The target was arsenate reductase from Acidobacteriota.

Target sequence: MLREKGAEFEEVDLNRGLSVEELDRLIGKRDYKLFLNSRNELYRERHMGEHPPSREEALRLMSENPNLIKRPILVKGREIVLGFDETAMTGLV

Starting minibinder sequence: SEALKFIKYLEKELKKAKNPALKILLKIAIRVIVEYGGTDKEKKKLRKKYGYQDDAEDFIEFLEKILKKVSKKKKKLRKLLKEILKFAKKVAAN

The two are predicted to dock like this:
Amino acid sequence: MLREKGAEFEEVDLNRGLSVEELDRLIGKRDYKLFLNSRNELYRERHMGEHPPSREEALRLMSENPNLIKRPILVKGREIVLGFDETAMTGLV
Amino acid sequence: SEALKFIKYLEKELKKAKNPALKILLKIAIRVIVEYGGTDKEKKKLRKKYGYQDDAEDFIEFLEKILKKVSKKKKKLRKLLKEILKFAKKVAAN
């Protein structure tokens, strides 16, 4: 069963950035605001917590500014974990 | 540099690791520490291979939570995580 290891979380490669289309597919029906990195300088400068951008604007900004995206993004099937979440590391304990 | 030396150590651990969660954690650790790498050329090469991540303080909190949950019987794993934690704290202090 060569695909049994594919049932573990895998990290989305953010190093080259993501297009708006790739972000749209990754986020899907989820709340796009969950993907915004509140520690990022652009987020803070624009006060995105109080004044969130529209979905269209947020996706464009994240595509242009990859560090605006929460990291790491871990995927297991349809499950997604955003940022530093120790529950994705249960295989270590 | 001290950071480059530690990254090479983490790369050796990454090659040995069979646990998928450990592999992910080691890659994250390298990304956090890469900002302390040697020359700008060395940093650029490492960033291309592993990426980089400017969240050292959040990573420290993450490691501390993991260490609380990892069995004390797993001494090798705990030692590795503690070494990473110690170095991450150096990175965050600068």

All structures and binding effects described here were computed, and none was measured.

Following Asn19Ser, Leu25His, Tyr50Gln and Phe59Ser, predicted binding fell far below that of the starting design, which served as the reference until a variant beat it. In the binder, Asn19 had hydrogen-bonded to the backbone of target Gly91 and Phe59 had rested against target Phe84, while Leu25 and Tyr50 only grazed the surface. The variant could not be placed reliably, so the loss of aromatic packing was only a possible cause.

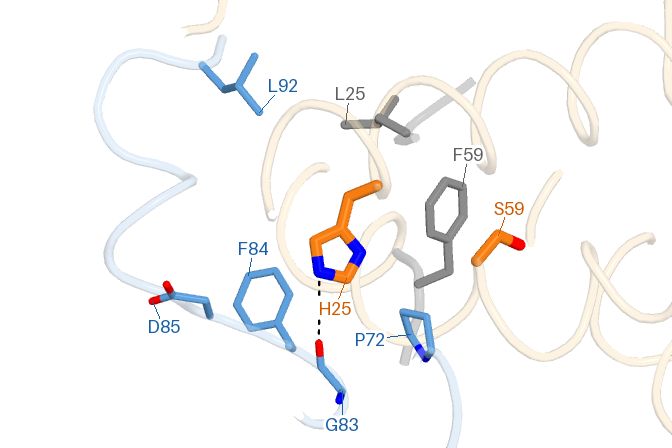
Leu25His and Phe59Ser near target Pro72, Phe84 and Leu92, with old side chains gray, new ones orange and target residues blue. Here and below, any dashes link polar atoms that lie close in one sampled model; a bond that most other predictions lack is treated as absent in the text.

In the second trial, Asp55Leu with Phe62Tyr appeared to compromise modelled binding severely, leaving no trustworthy pose. Both original residues had touched target Phe84, and Phe62 also lay against target Asp85, Glu86 and Met89. Tyrosine's added hydroxyl may have been hard to accommodate there.

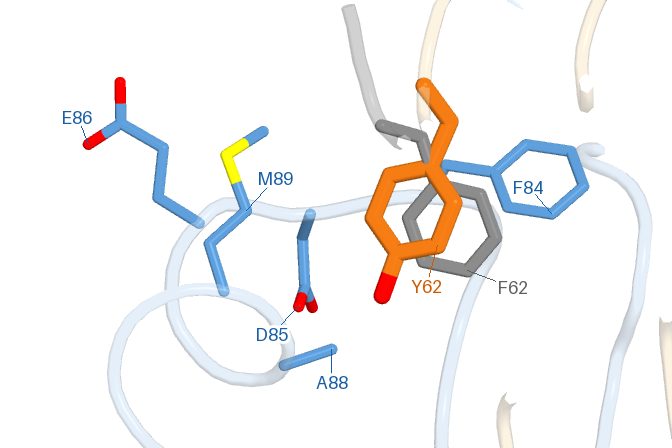
Phe62Tyr beside target Phe84, Asp85, Glu86 and Met89.

Ile24Val, Gly51Ile, Phe59Ile and Lys69Val were worth a look, because together they greatly impaired predicted binding. Ile24 had nestled against target Leu74 and Met89, and Lys69 had formed a salt bridge with target Glu86. No dependable pose emerged, but a shorter hydrophobic side chain, a missing charge or the loss of the Phe59 ring could each have mattered.

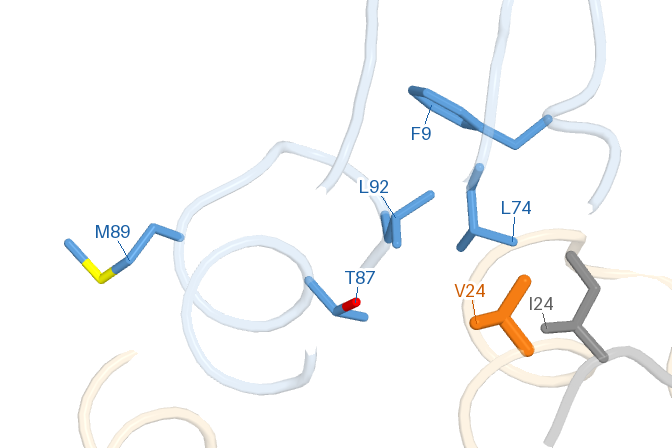
Ile24Val near target Leu74, Met89 and Leu92.

Checked in silico, Lys16Glu with Pro20Glu looked like an upgrade and became the reference. Position 16 made no lasting contact either way, and Glu20 leaned on target Glu8 as proline had. Binder Ala21, Ile24 and Ile66 gained contacts with target Gly91, Glu10 and Glu86, respectively. Neighboring glutamates should repel, so a subtly better fit seemed a likelier explanation than local charge.

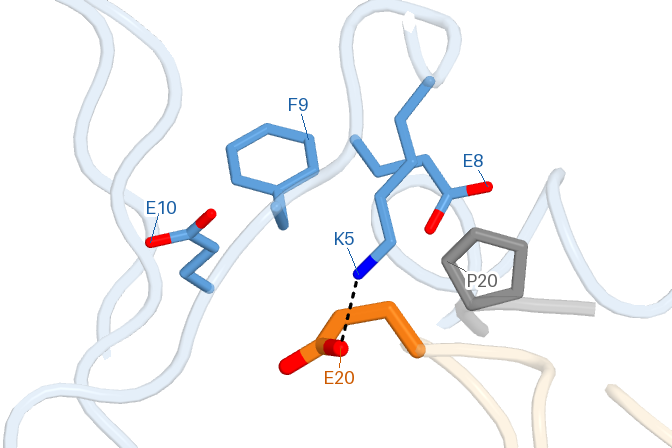
Pro20Glu beside target Glu8, Phe9 and Glu10.

Once Tyr52Asn and Gln53Asp were introduced, the binder was predicted to hold the target more loosely, and neither was kept. Asn52 hydrogen-bonded to target Asn67 but lacked the ring's packing. Gln53 had bonded to the backbone of target Arg71 and touched target Phe84, whereas the shorter aspartate hardly reached the surface. Both mutations plausibly loosened this binder loop's grip.

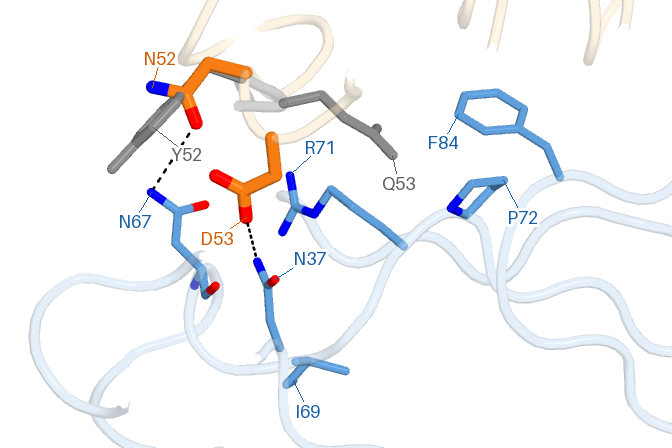
Tyr52Asn and Gln53Asp near target Asn67, Arg71 and Phe84.

Following Arg31Ser, Lys49Asp, Asp54Arg and Asp58Thr, computed binding was sharply reduced, with no reliable pose. Arg31 had paired with target Glu11, and Asp58 with target Arg39. The mutations removed both binder charges and put a positive one near that target arginine, probably spoiling the electrostatic match.

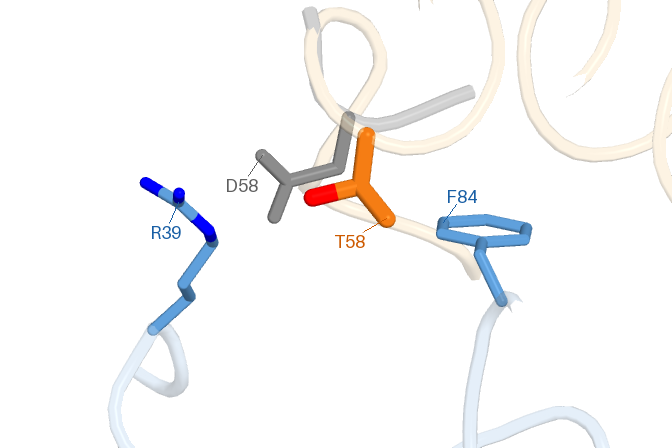
Asp58Thr, overlaid on the reference pose, near target Arg39 and Phe84.

According to the calculations, Phe59Val with Phe62Leu appeared to weaken binding badly. Both rings had pressed against target Phe84, and the variant found no convincing placement. Since valine and leucine are also hydrophobic, this suggested that size or aromatic shape mattered at one or both positions.

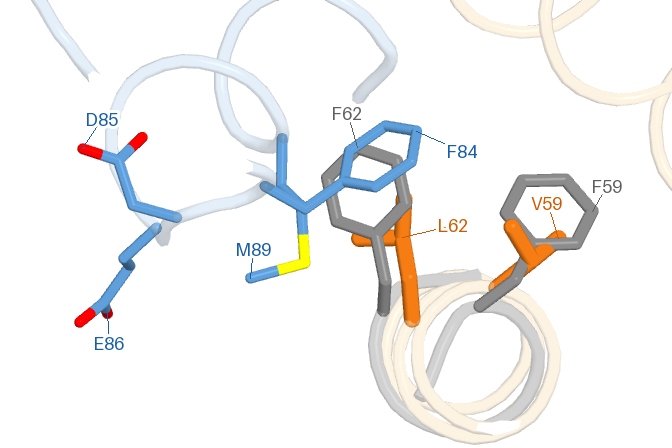
Phe59Val and Phe62Leu beside target Phe84, Glu86 and Met89.

Lys15Ser, Ile28Ala, Lys41Glu and Tyr52Phe deserved attention, because they improved predicted binding, and all four entered the reference. Positions 15 and 41 had no steady contacts. Ala28 kept isoleucine's contact with target Phe84 but not target Pro72. Phe52 preserved the packing and backbone hydrogen bond to target Asn67, neither of which needed a hydroxyl. Binder Lys27 gained a salt bridge to target Glu11, though no single mutation could be credited.

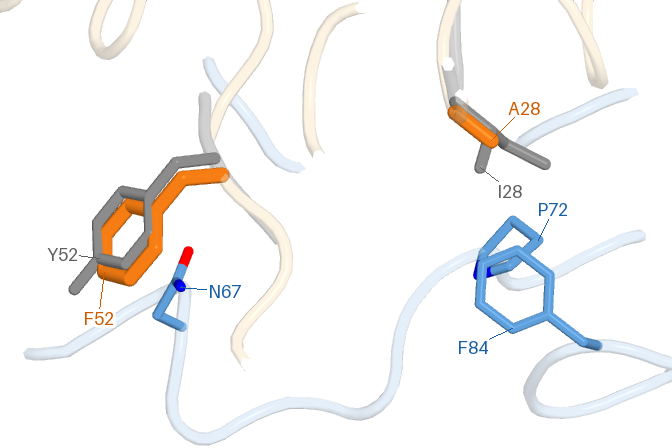
Tyr52Phe and Ile28Ala near target Asn67, Pro72 and Phe84.

Tested computationally, Gln53Asp with Lys74Glu looked like a major downgrade, and its pose was uncertain. Lys74 had donated hydrogen bonds to the backbone of target Leu92 and Val93, which a glutamate side chain could not do. That loss may have compounded the shortening of Gln53.

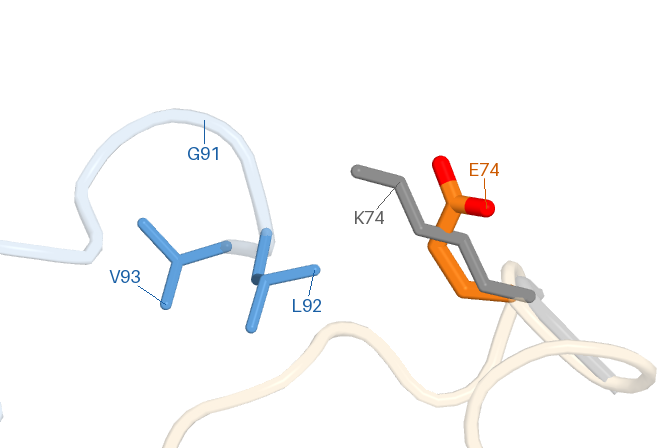
Lys74Glu, overlaid on the reference pose, near target Gly91, Leu92 and Val93.

With Phe52Tyr and Gln53Asp in place, the binder was expected to bind far more loosely. Tyr52 still lay against target Asn67 but lacked the backbone hydrogen bond, and Asp53 let go of target Arg71 and Phe84. Aspartate at 53 had now featured in three losing variants, making it suspect, though it was never tested alone.

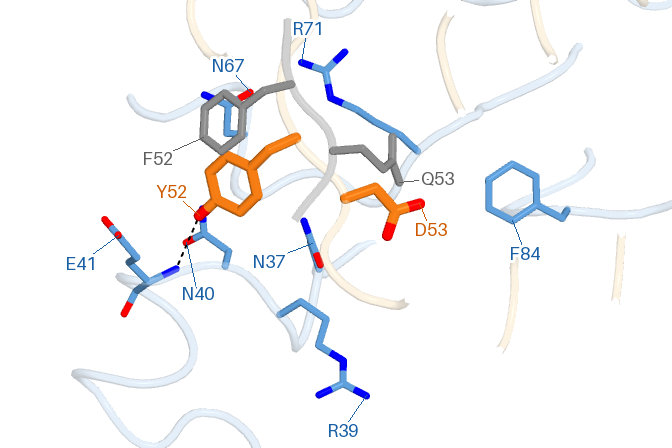
Phe52Tyr and Gln53Asp near target Asn67, Arg71 and Phe84.

After Tyr50His and Leu77Phe, modelled binding was much reduced. Position 50 kept its backbone hydrogen bond to target Asn15 but lost the one to target Arg71, while binder Lys49 and Gly51 lost theirs to that asparagine. Phe77 met target Leu92 as leucine had, so the disturbed backbone bonding seemed the likelier cause.

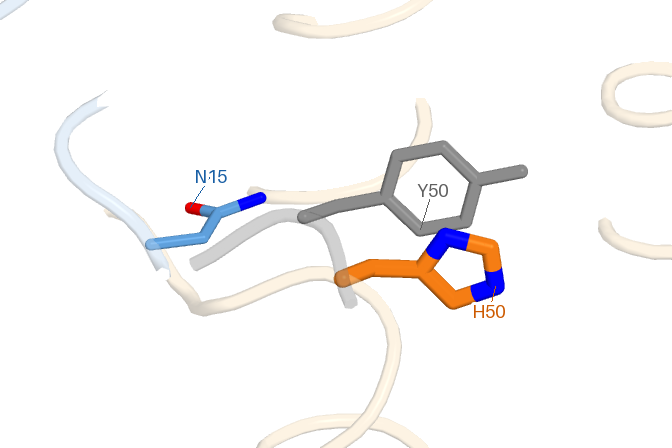
Tyr50His beside target Asn15.

In the next trial, Phe59Tyr with Lys74Leu appeared to compromise predicted binding heavily. Tyr59 stayed against target Phe84, but Leu74 merely touched target Val93 where lysine had made hydrogen bonds. The pose shifted and binder Ala21 left target Met89, perhaps because a polar anchor had gone.

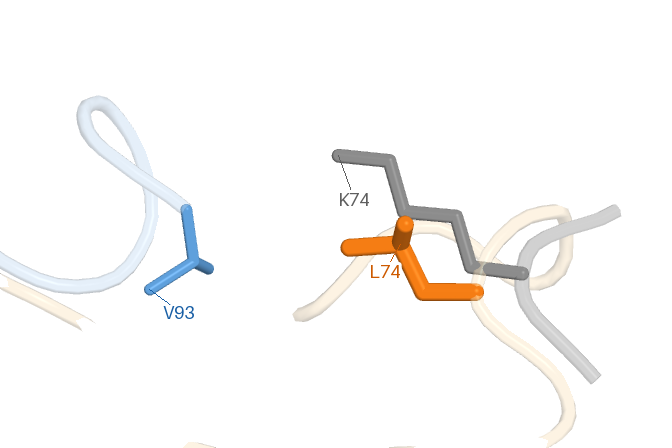
Lys74Leu beside target Val93, with the reference binder overlaid on the new pose.

Ala21Val, Phe52Arg, Phe62Tyr and Leu77Lys merited a look, because they strongly impaired computed binding. Arg52 lost the backbone bond to target Asn67, Val21 lost contact with target Gly91, and Tyr62 with target Asp85. Lys77 only brushed target Leu92, a nonpolar partner presumably better suited to the original leucine.

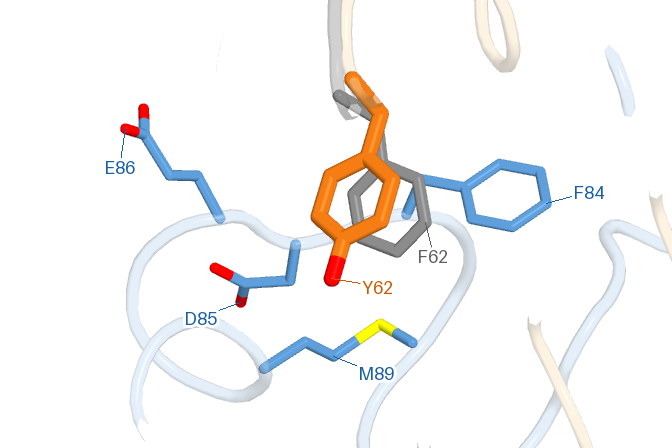
Phe62Tyr near target Phe84, Asp85, Glu86 and Met89.

Checked in silico, Glu20Gln, Leu22Met, Phe52Leu and Phe59Tyr looked like a steep downgrade. Tyr59 retained contact with target Phe84, but packing faded between position 20 and target Glu8 and Glu10, position 22 and target Leu92, and position 52 and target Asn67. These scattered losses may have added up.

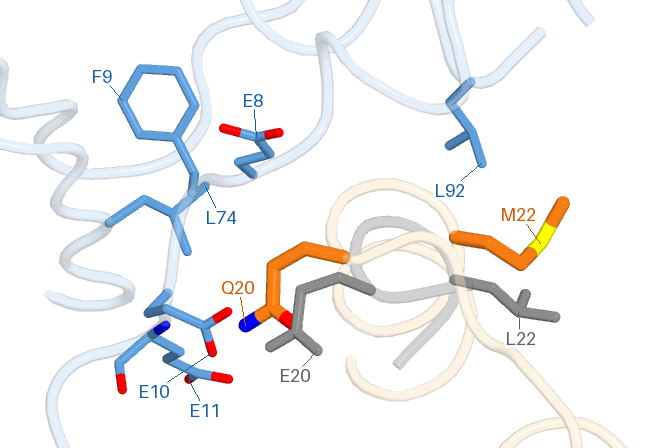
Glu20Gln and Leu22Met near target Glu8, Glu10 and Leu92.

Once Asn19Trp, Lys27Glu, Arg31Ile and Asp55Tyr were made, the binder's predicted hold was far looser. Lys27 and Arg31 had both formed salt bridges with target Glu11; now Ile31 made no steady contact and Glu27 faced a like charge. Trp19 only skimmed target Thr90. Tyr55 traded target Arg39 for target Arg71 and Phe84, apparently too little compensation.

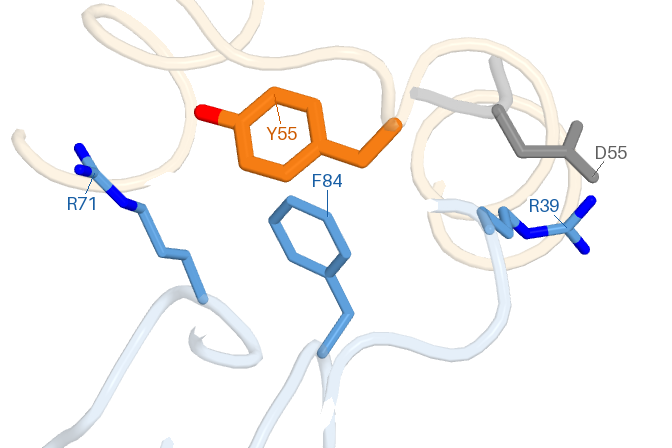
Asp55Tyr near target Arg39, Arg71 and Phe84.

Following Glu20Gly, Asp54Ala, Phe62Asn and Ile66Met, predicted binding dropped steeply and no credible pose remained. Asp54 had hydrogen-bonded to target Asn37, while Phe62 and Ile66 had both covered target Glu86 and Met89. A small polar asparagine was probably a poor substitute for the ring, and glycine may have destabilized its helix.

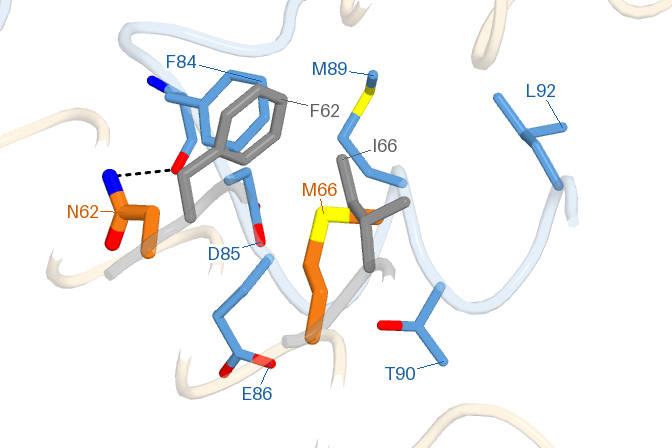
Ile66Met and Phe62Asn near target Phe84, Glu86, Met89 and Leu92.

As modelled, Tyr50Phe with Asp58Glu appeared to compromise binding severely, although both mutations were conservative. Phe50 kept the backbone bonds to target Asn15 and Arg71. Glu58 still touched target Phe84 but lost the salt bridge to target Arg39, suggesting that side-chain length mattered as well as charge.

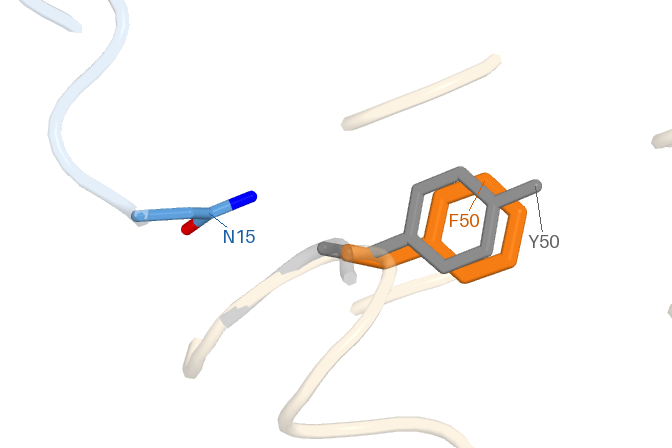
Tyr50Phe beside target Asn15.

Glu20Lys, Lys48Asp, Phe62His and Ile66Phe were worth examining, because they greatly impaired expected binding. Lys20 gained salt bridges to target Glu8 and Glu10, position 48 stayed peripheral, and Phe66 met target Met89 and Val93. However, His62 kept only target Phe84 among its partners, and binder Gln53 lost its contacts. The new charge pairs apparently could not offset these losses.

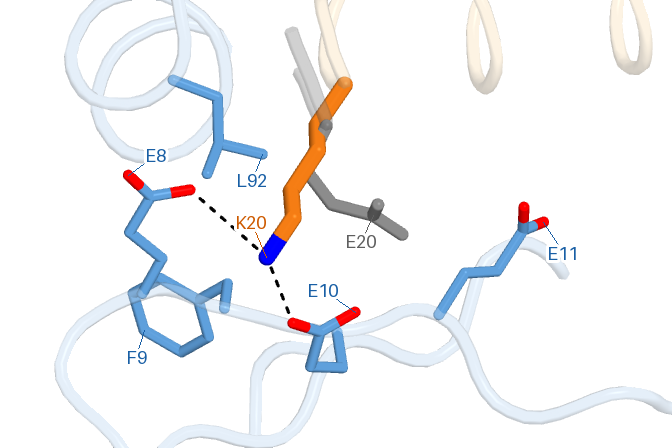
Glu20Lys near target Glu8, Glu10 and Glu11.

Evaluated in silico, Asn19Tyr with Phe52Tyr looked like an upgrade, and both were kept. Tyr19 exchanged a hydrogen bond to the backbone of target Gly91 for packing against target Gly91 and Leu92, while Tyr52 held target Asn67 as phenylalanine had. Binder Asp54 gained a hydrogen bond to that asparagine, and Gln53 lost its bond to target Arg71. The new ring at 19 was a plausible contributor, but its effect was not isolated.

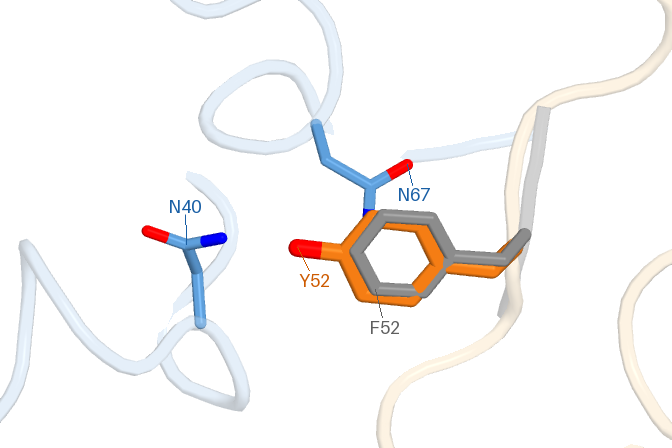
Phe52Tyr beside target Asn40 and Asn67.

That variant was the best overall, with a confidently modelled interface and predicted binding far better than at the start. It carried Lys15Ser, Lys16Glu, Asn19Tyr, Pro20Glu, Ile28Ala and Lys41Glu, position 52 having returned to tyrosine.

Final sequence: SEALKFIKYLEKELSEAKYEALKILLKAAIRVIVEYGGTDEEKKKLRKKYGYQDDAEDFIEFLEKILKKVSKKKKKLRKLLKEILKFAKKVAAN

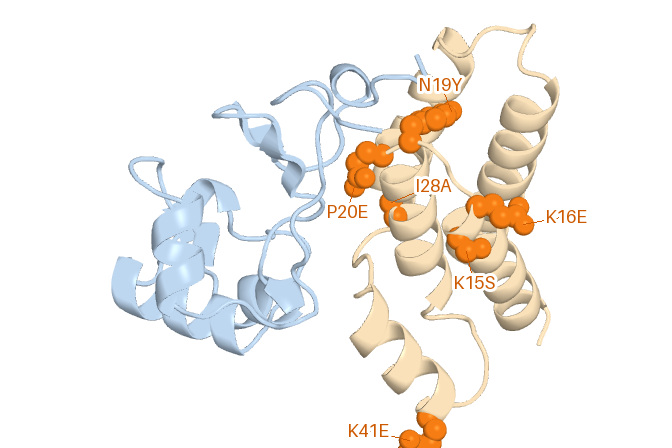
The final complex, with the target pale blue, the binder pale orange and side chains that differ from the start as orange spheres.

The predictions favored a binder that covered target Phe84, Met89 and Leu92 with well-fitted nonpolar side chains: phenylalanine at 59 and 62, supported by Ala21, Leu22, Ile24, Ala28, Ile66 and Leu77, with Tyr19 alongside. They also favored tyrosine or phenylalanine at 52 against target Asn67, glutamine at 53, and backbone hydrogen bonds from positions 49 to 51 to target Asn15. Around this packing, the preferred charges were Lys27 and Arg31 facing target Glu11, Asp55 and Asp58 facing target Arg39, and Lys69 facing target Glu86, with Lys74 bonding to the backbone near the target's end.

The changes to avoid, on these predictions, were replacing Phe59 or Phe62 even with tyrosine, putting aspartate at 53, altering Asp58, and removing those positive charges. Because every trial combined mutations, each of these preferences remained an inference.